# Side-chain replacements in a nanobody against an AsnC/Lrp ligand-binding domain

The target is an Opitutae protein annotated as containing the ligand-binding domain of an AsnC/Lrp transcription regulator, and the sequence used may cover only one domain. The site combines helical surface with an adjoining loop. The binder is a nanobody, numbered sequentially along its chain rather than by an antibody scheme. All structures and binding outcomes here are computational predictions, not measurements.

Target sequence: MSQQRPWYTALSSLVVTLVDDREIATRTTQSIAAHPAISVETAIGNYLPVAIEGADARPIHQWIEALPGVRYVDVVFCSTETTSDQLNPASTPHER

Starting nanobody: EVQLVESGGGLVQAGGSLRLSCVASGIDIDGASLAWYRQPPGNERDWVATIYDEKIGYADSVKGRFTVSRDNAKNTLYLQMNSLEPEDTATYYCWDVWNQIWGQGTLVTVSS

Computed backbone of the complex, before any changes:
Amino acid sequence: MSQQRPWYTALSSLVVTLVDDREIATRTTQSIAAHPAISVETAIGNYLPVAIEGADARPIHQWIEALPGVRYVDVVFCSTETTSDQLNPASTPHER
Amino acid sequence: EVQLVESGGGLVQAGGSLRLSCVASGIDIDGASLAWYRQPPGNERDWVATIYDEKIGYADSVKGRFTVSRDNAKNTLYLQMNSLEPEDTATYYCWDVWNQIWGQGTLVTVSS
């Protein structure tokens, strides 16, 4: 029987609401984009779409919230299952 | 040129306390965005805490046990670590979020 460990196939999608100050928002976006488990998409206004892959999303979420240019973080989708049968592309966002 | 120098690491018993310092030069820490990270032996650096103005955030693993503070007169960032556990053993680094500069690190060893 093999040892169970968290699979890095977990995927989370967040929307980060940035501050209005353009310089702080830009620097903050650069910090987020530099994280190895994060992919960012093009911001629309102050909303920055963020995907987290291959890592536990909870510590990364808290880290993002603490950044100087972050006003609020909304979770759009979060995979919390440790089994491989819980990939849900149907965008039914729910947390247990 | 921005430089960060950590100090205050050492050997401490589980349950004990330790205060780390990060002395900054080349910037005023009043208004800076600064963070603490730690790198356990053989592992990657983990975020510990970030401070910017009145905004402070902590990783769940240290919340309630670690406190970040500043002394603007000494241009120094502090990390007060209480109720230390062996899993807190790591090299602790100060990080300047804006300038993207690491300090050299200070080693904390927590023995059981």

On the target, Ile24, Arg27, Thr28, Ser31, Arg58, Gln62, Trp63, Glu65 and Ala66 lie in helices, while Leu67, Pro68 and Val70 lie in loop. The starting nanobody meets this site with all three CDR loops and its framework. In the framework, Tyr37 hydrogen-bonds to target Trp63, Asp60 hydrogen-bonds to target Gln62, and Trp47 rests against target Gln62, Trp63 and Ala66.

Each variant is made from, and compared with, the working design, which is the highest-ranked sequence up to that point. Replacements are always in the binder.

## I29V

Ile29 in CDR1 has no lasting contact with the target, and valine shortens it by one carbon. The variant ranks about level with the working design and is not kept. Val29 also stays clear of the target, so this conservative change probably leaves the binding surface as it was.

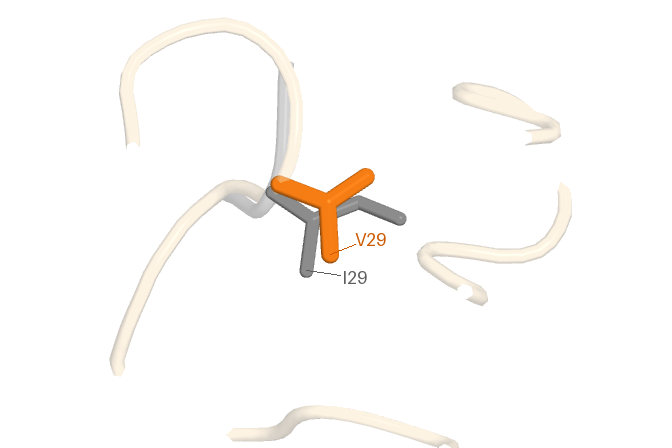
I29V is shown with no target residue near enough to draw; close-ups color the old side chain gray, the new one orange and target residues blue. These views use one predicted model apiece and draw its polar contacts as dashes; the text goes by what most predictions agree on, which may be fewer bonds.

## G31T

Binder Gly31, also in CDR1, makes no persistent contact, and threonine adds a branched, polar side chain. Predicted binding is essentially unchanged, and the working design stays. Thr31 does not engage the target either, which suggests that the loop has room for it but gains little.

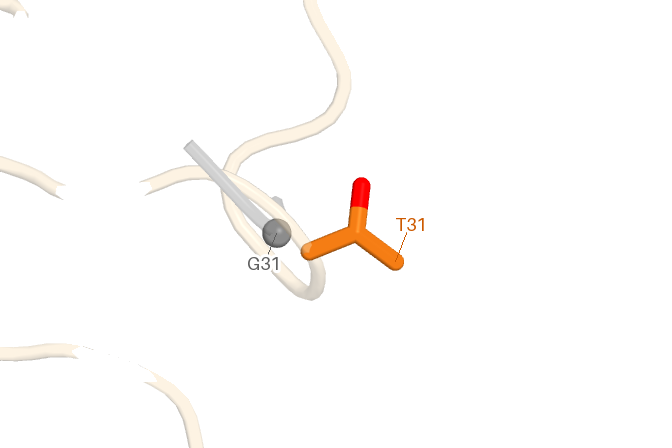
G31T is shown with no target residue in range.

## T50Q

Thr50 in CDR2 sits against target Ala66, and glutamine puts a longer polar side chain there. The replacement is predicted to weaken binding and is dropped. The variant has no reliably modelled placement on the target. Since alanine is so short, the two proteins probably approach closely here, leaving little space for glutamine.

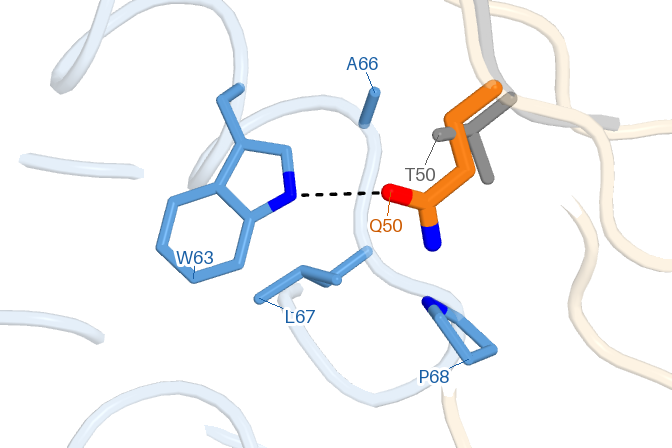
T50Q is shown beside target Trp63, Ala66, Leu67 and Pro68.

## D28T + D30S + D53G + V97I

Binder Asp28 and Asp30 in CDR1 and Asp53 in CDR2 have no stable contacts, while Val97 in CDR3 grazes target Ser31 and Leu67. Together the replacements remove three negative charges and slightly enlarge a hydrophobic side chain. The variant ranks far lower and is discarded, and its position on the target is uncertain. Lost contacts do not readily explain this. The loops may change shape or flexibility, but no single replacement can be blamed.

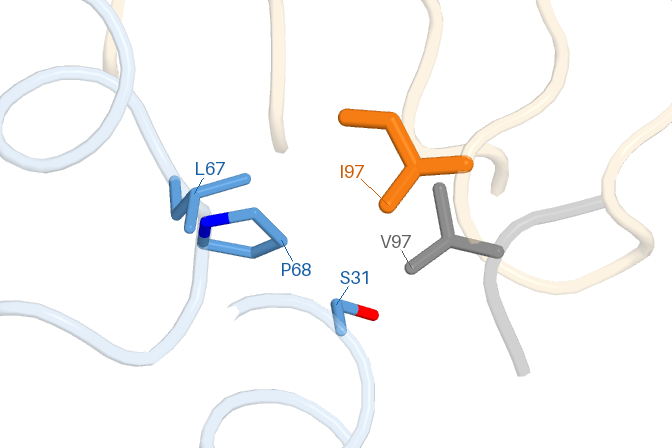
V97I is shown with target Ser31, Leu67 and Pro68.

## T50I

Isoleucine replaces Thr50, the CDR2 residue against target Ala66, keeping the branched shape but adding bulk and removing the hydroxyl. Predicted binding weakens sharply, so threonine remains. No dependable complex emerges. Both a polar and a hydrophobic enlargement now rank lower, which points to a size limit, although the hydroxyl may also matter.

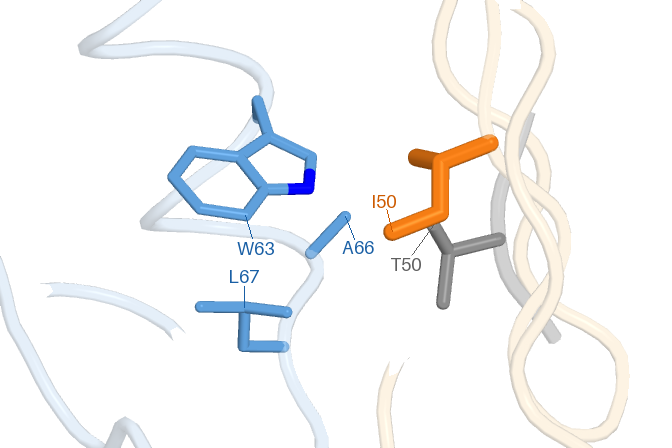
T50I is shown next to target Trp63, Ala66 and Leu67.

## D53R

Asp53 in CDR2 forms no lasting contact, and arginine reverses its charge. The variant ranks higher and becomes the working design. Arg53 has no persistent partner on the target either, so direct contacts do not explain the gain. The target is acidic overall, and a more positive binder may suit it at long range, or the loop itself may favor arginine.

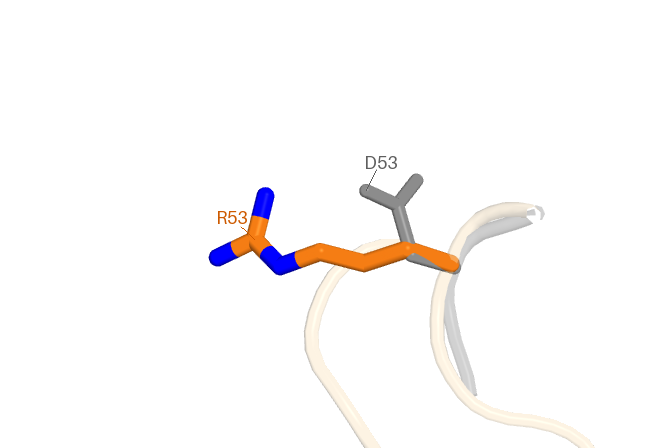
D53R is shown with no target residue close enough to appear.

## K55T

Lys55 in CDR2 hydrogen-bonds to the backbone of target Glu65, Leu67 and Val70 and lies against Ala66. Threonine is much shorter and uncharged. The replacement is predicted to weaken binding greatly and is rejected, with no well-defined binding position remaining. Where a helix ends, backbone carbonyl oxygens are left exposed and can accept hydrogen bonds from a lysine ammonium group. Threonine probably lacks both the reach and the charge to serve this pocket.

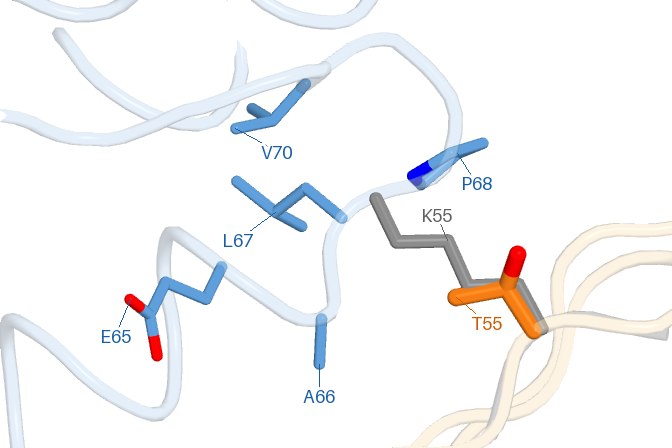
K55T is overlaid on the working design's pose, with target Glu65, Ala66, Leu67, Pro68 and Val70.

## Y52N

Tyr52 in CDR2 lies against target Pro68, and asparagine trades its aromatic ring for a small amide. This variant ranks much lower, and tyrosine is retained. Asn52 still touches Pro68, so contact alone is evidently not enough. Proline rings pair well with aromatic faces, and the amide probably offers too little nonpolar surface.

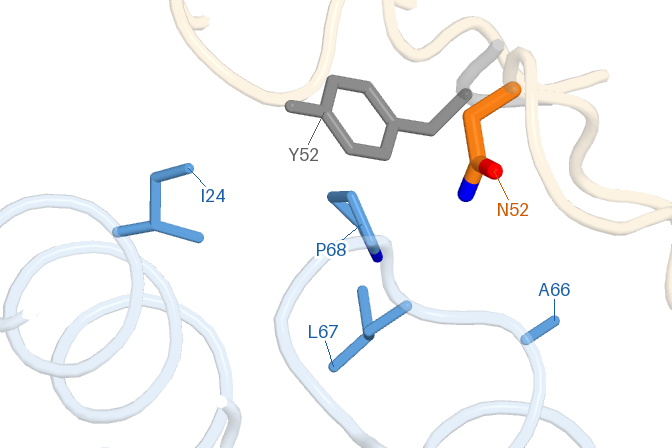
Y52N is shown with target Ile24, Ala66, Leu67 and Pro68.

## S33A

Ser33 in CDR1 also touches target Pro68, and alanine removes only its hydroxyl. The replacement is predicted to strengthen binding and joins D53R in the working design. Ala33 keeps the contact with Pro68. A methyl group probably suits the nonpolar ring better than a hydroxyl, which is costly to bury without a hydrogen-bond partner.

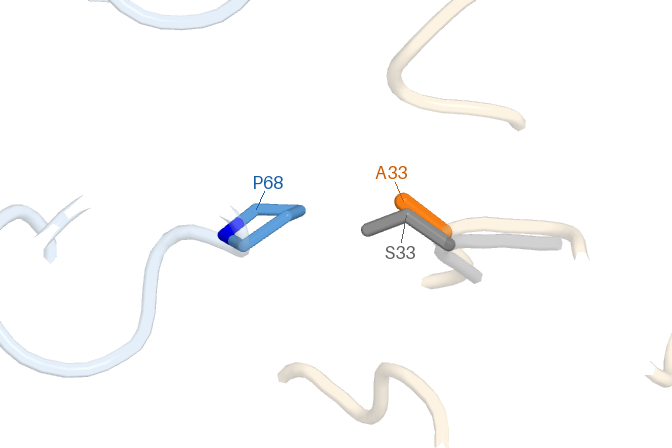
S33A is shown beside target Pro68.

## Y52R + Y58M + W98R + N99P

In CDR2, Tyr52 meets target Pro68 and binder Tyr58 brushes target Gln62. In CDR3, Trp98 lies against target Ile24, Arg27 and Pro68, and Asn99 only skims Arg27. The combination ranks far below the working design and is set aside. It cannot be placed on the target with confidence. Both aromatic rings beside Pro68 are lost, Arg98 may be repelled by target Arg27, and proline constrains the CDR3 backbone. Any of these could contribute.

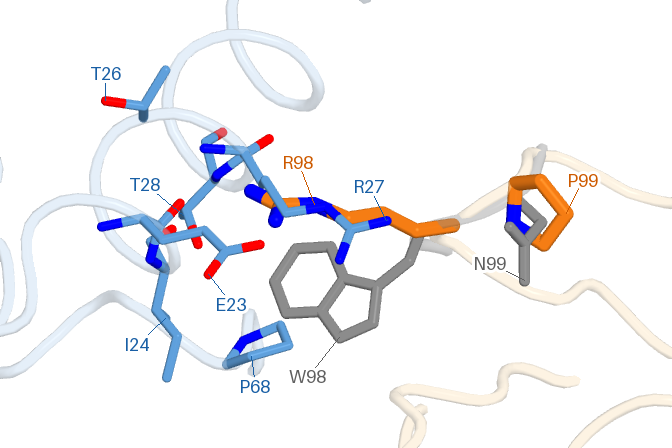
W98R and N99P are overlaid on the working design's pose, near target Ile24, Arg27, Thr28 and Pro68.

## T50V + G57I + A59R + N99S

Thr50 rests on target Ala66, while binder Gly57, Ala59 and Asn99 make marginal contact with target Ala66, Gln62 and Arg27, respectively. A large loss of binding is predicted, and none of the replacements is kept. The modelled placement is again unreliable. Isoleucine and arginine may crowd the helix where CDR2 previously offered very small residues. Valine matches threonine in size but lacks its hydroxyl, an effect that cannot be separated from the others here.

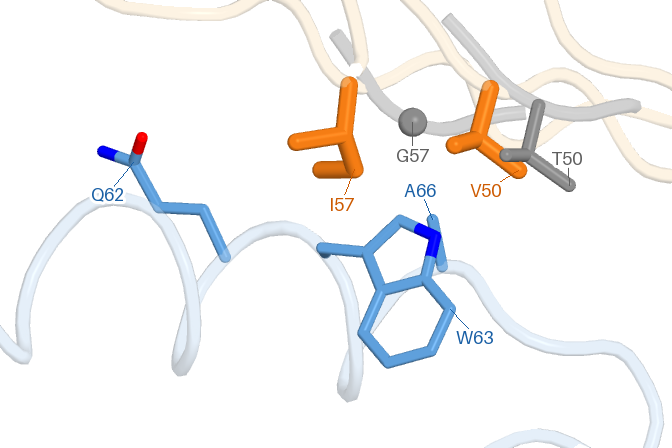
G57I and T50V are shown with target Gln62, Trp63 and Ala66.

## A33M + G57L + Y58N + N99P

Ala33 contacts target Pro68, and binder Gly57, Tyr58 and Asn99 lightly touch target Ala66, Gln62 and Arg27, respectively. The variant falls far in the ranking and is not adopted. The nanobody is modelled in a different pose, with Met33 against target Leu11 and Ser13, Leu57 against Leu11, Asn58 grazing Ser84, and Pro99 without a lasting contact. Larger side chains at 33 and 57 may no longer fit the original site, and the new hydrophobic contacts apparently do not compensate.

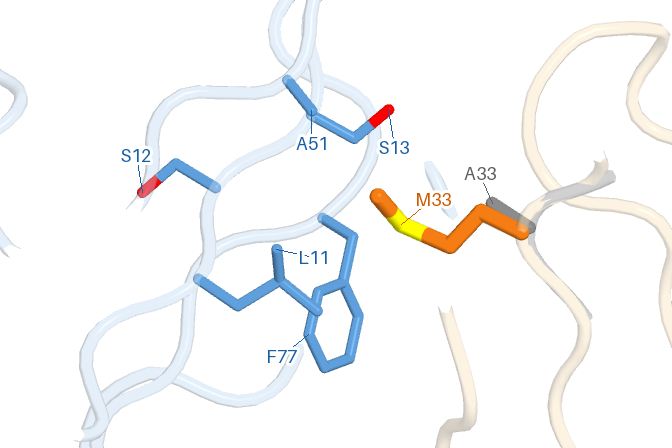
A33M is shown with the working design overlaid on the variant's pose, near target Leu11, Ser12, Ser13, Ala51 and Phe77.

## Y52I

Isoleucine replaces Tyr52, the CDR2 ring against target Pro68, with a hydrophobic but nonaromatic side chain. Binding is predicted to be much weaker, so the working design stands. The variant has no clear binding position. Together with Y52N, this suggests that the position needs the reach and flat face of a ring, which hydrophobicity alone does not supply.

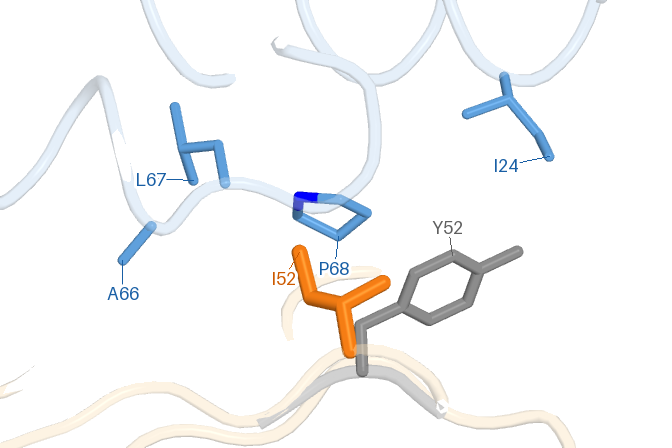
Y52I is overlaid on the working design's pose, with target Ile24, Ala66, Leu67 and Pro68.

## A33Y + Y58W + V97Q + W98Q

Ala33 touches target Pro68, and Trp98 spans target Ile24, Arg27 and Pro68. Binder Tyr58 grazes target Gln62, and Val97 grazes target Ser31 and Leu67. This set ranks far lower and is discarded, and no trustworthy complex is obtained. Tyrosine may be too large for position 33, while the glutamines make a hydrophobic part of CDR3 polar. Their separate effects are unknown.

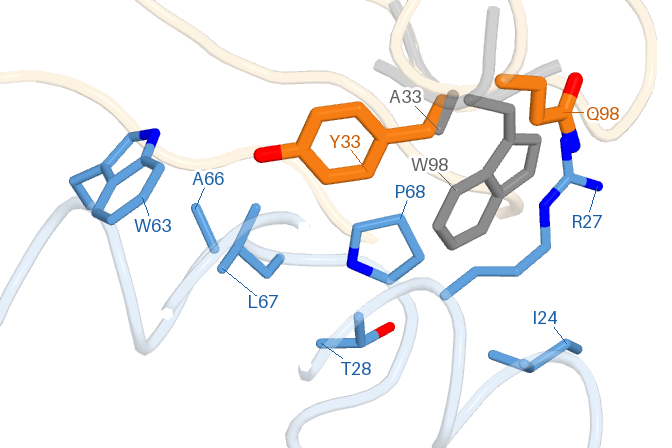
W98Q and A33Y are overlaid on the working design's pose, near target Ile24, Arg27, Trp63, Ala66 and Pro68.

## A33L + K55Q + Y58L + W98D

Ala33 and Trp98 both meet target Pro68, with Trp98 also covering Ile24 and Arg27. Lys55 bonds to the target backbone at Glu65, Leu67 and Val70, and binder Tyr58 brushes target Gln62. The replacements are predicted to weaken binding severely and are not carried forward. The binding position is unresolved. Glutamine can donate hydrogen bonds but lacks lysine's charge, aspartate cannot cover a nonpolar patch, and leucine may crowd Pro68. No one cause is isolated.

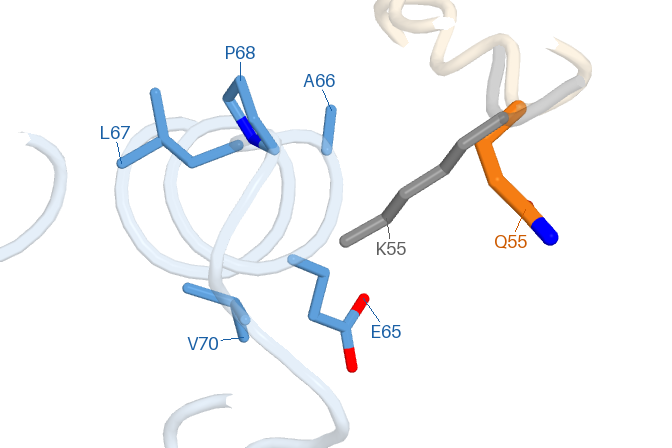
K55Q is overlaid on the working design's pose, with target Glu65, Ala66, Leu67, Pro68 and Val70.

## I29V with S33A + D53R in place

Ile29, still without a stable target contact, is again replaced by valine. The ranking hardly moves, and the working design is unchanged. Val29 remains away from the target, suggesting that either side chain is tolerated in both backgrounds.

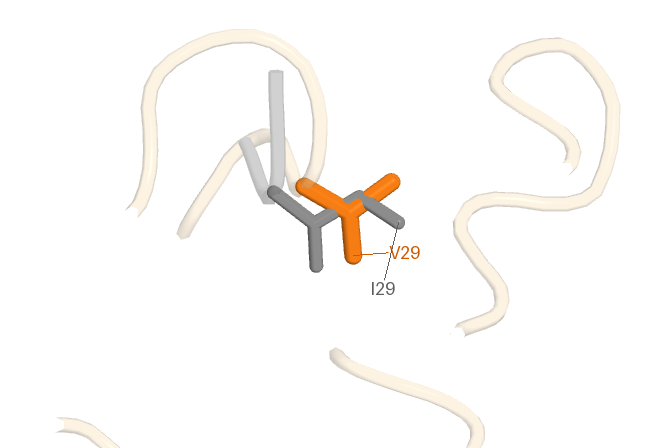
I29V is shown with no target residue within drawing distance.

## I29V + G31T + V97I + Q100K

Binder Ile29 and Gly31 in CDR1 and Gln100 in CDR3 have no lasting contacts, and Val97 only grazes target Ser31 and Leu67. The combination is predicted to strengthen binding and becomes the working design. Ile97 now lies against target Pro68, whereas Val29, Thr31 and Lys100 form no persistent contacts.

The extra carbon at 97 may improve packing around the proline, and Lys100 may complement the target's net negative charge. I29V and G31T were each neutral alone, but no variant isolates V97I or Q100K, so the credit belongs to the set. V97I also appeared in the much lower-ranked variant that removed three aspartates, which shows how little a combined result says about one member.

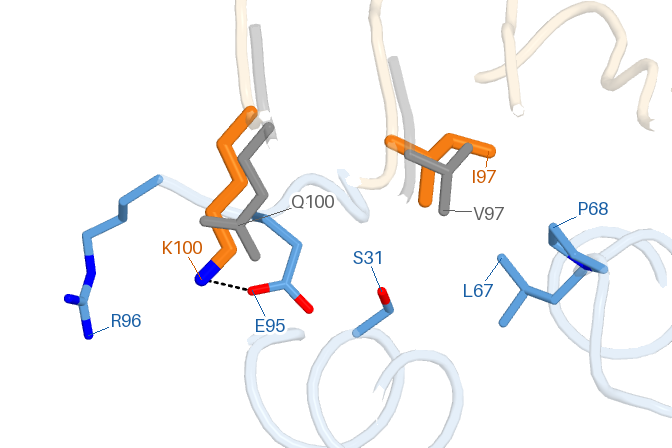
V97I and Q100K are shown with target Ser31, Leu67, Pro68, Glu95 and Arg96.

## The resulting design

The best design carries I29V + G31T + S33A + D53R + V97I + Q100K and ranks far higher than the starting nanobody.

Final nanobody: EVQLVESGGGLVQAGGSLRLSCVASGIDVDTAALAWYRQPPGNERDWVATIYREKIGYADSVKGRFTVSRDNAKNTLYLQMNSLEPEDTATYYCWDIWNKIWGQGTLVTVSS

Its interface is predicted with confidence. It retains the original contacts of binder Tyr37, Trp47, Thr50, Tyr52, Lys55 and Trp98 and adds Ile97 against target Pro68. Ala33 is no longer among the main contacts. Binder Asp60, though never replaced, now forms a salt bridge with target Arg58 as well as its hydrogen bonds to Gln62.

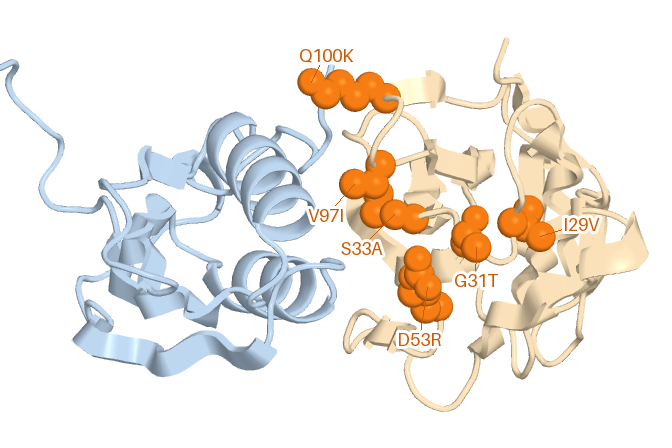
The final complex is shown with the target in pale blue, the binder in pale orange and side chains that differ from the start as orange spheres.

## What the target asks of a binder

The predictions favor a close, nonpolar surround for target Pro68, with an aromatic ring at binder position 52 and a small alanine at 33. Isoleucine at 97 and tryptophan at 98 complete it, although both positions were varied only in combinations. They also favor lysine at 55, reaching the backbone of target Glu65, Leu67 and Val70, and a compact threonine at 50 against target Ala66. Framework Tyr37, Trp47 and Asp60 hold the helix bearing Gln62 and Trp63 in the model, but their importance is untested. Added positive charge at 53 and 100, outside the direct interface, accompanies predicted gains.

The clearest things to avoid are enlarging Thr50, removing the ring at 52 and shortening Lys55. Bulky residues at 33 or 57 and loss of Trp98 also occur only in variants that rank far lower, though always alongside other replacements.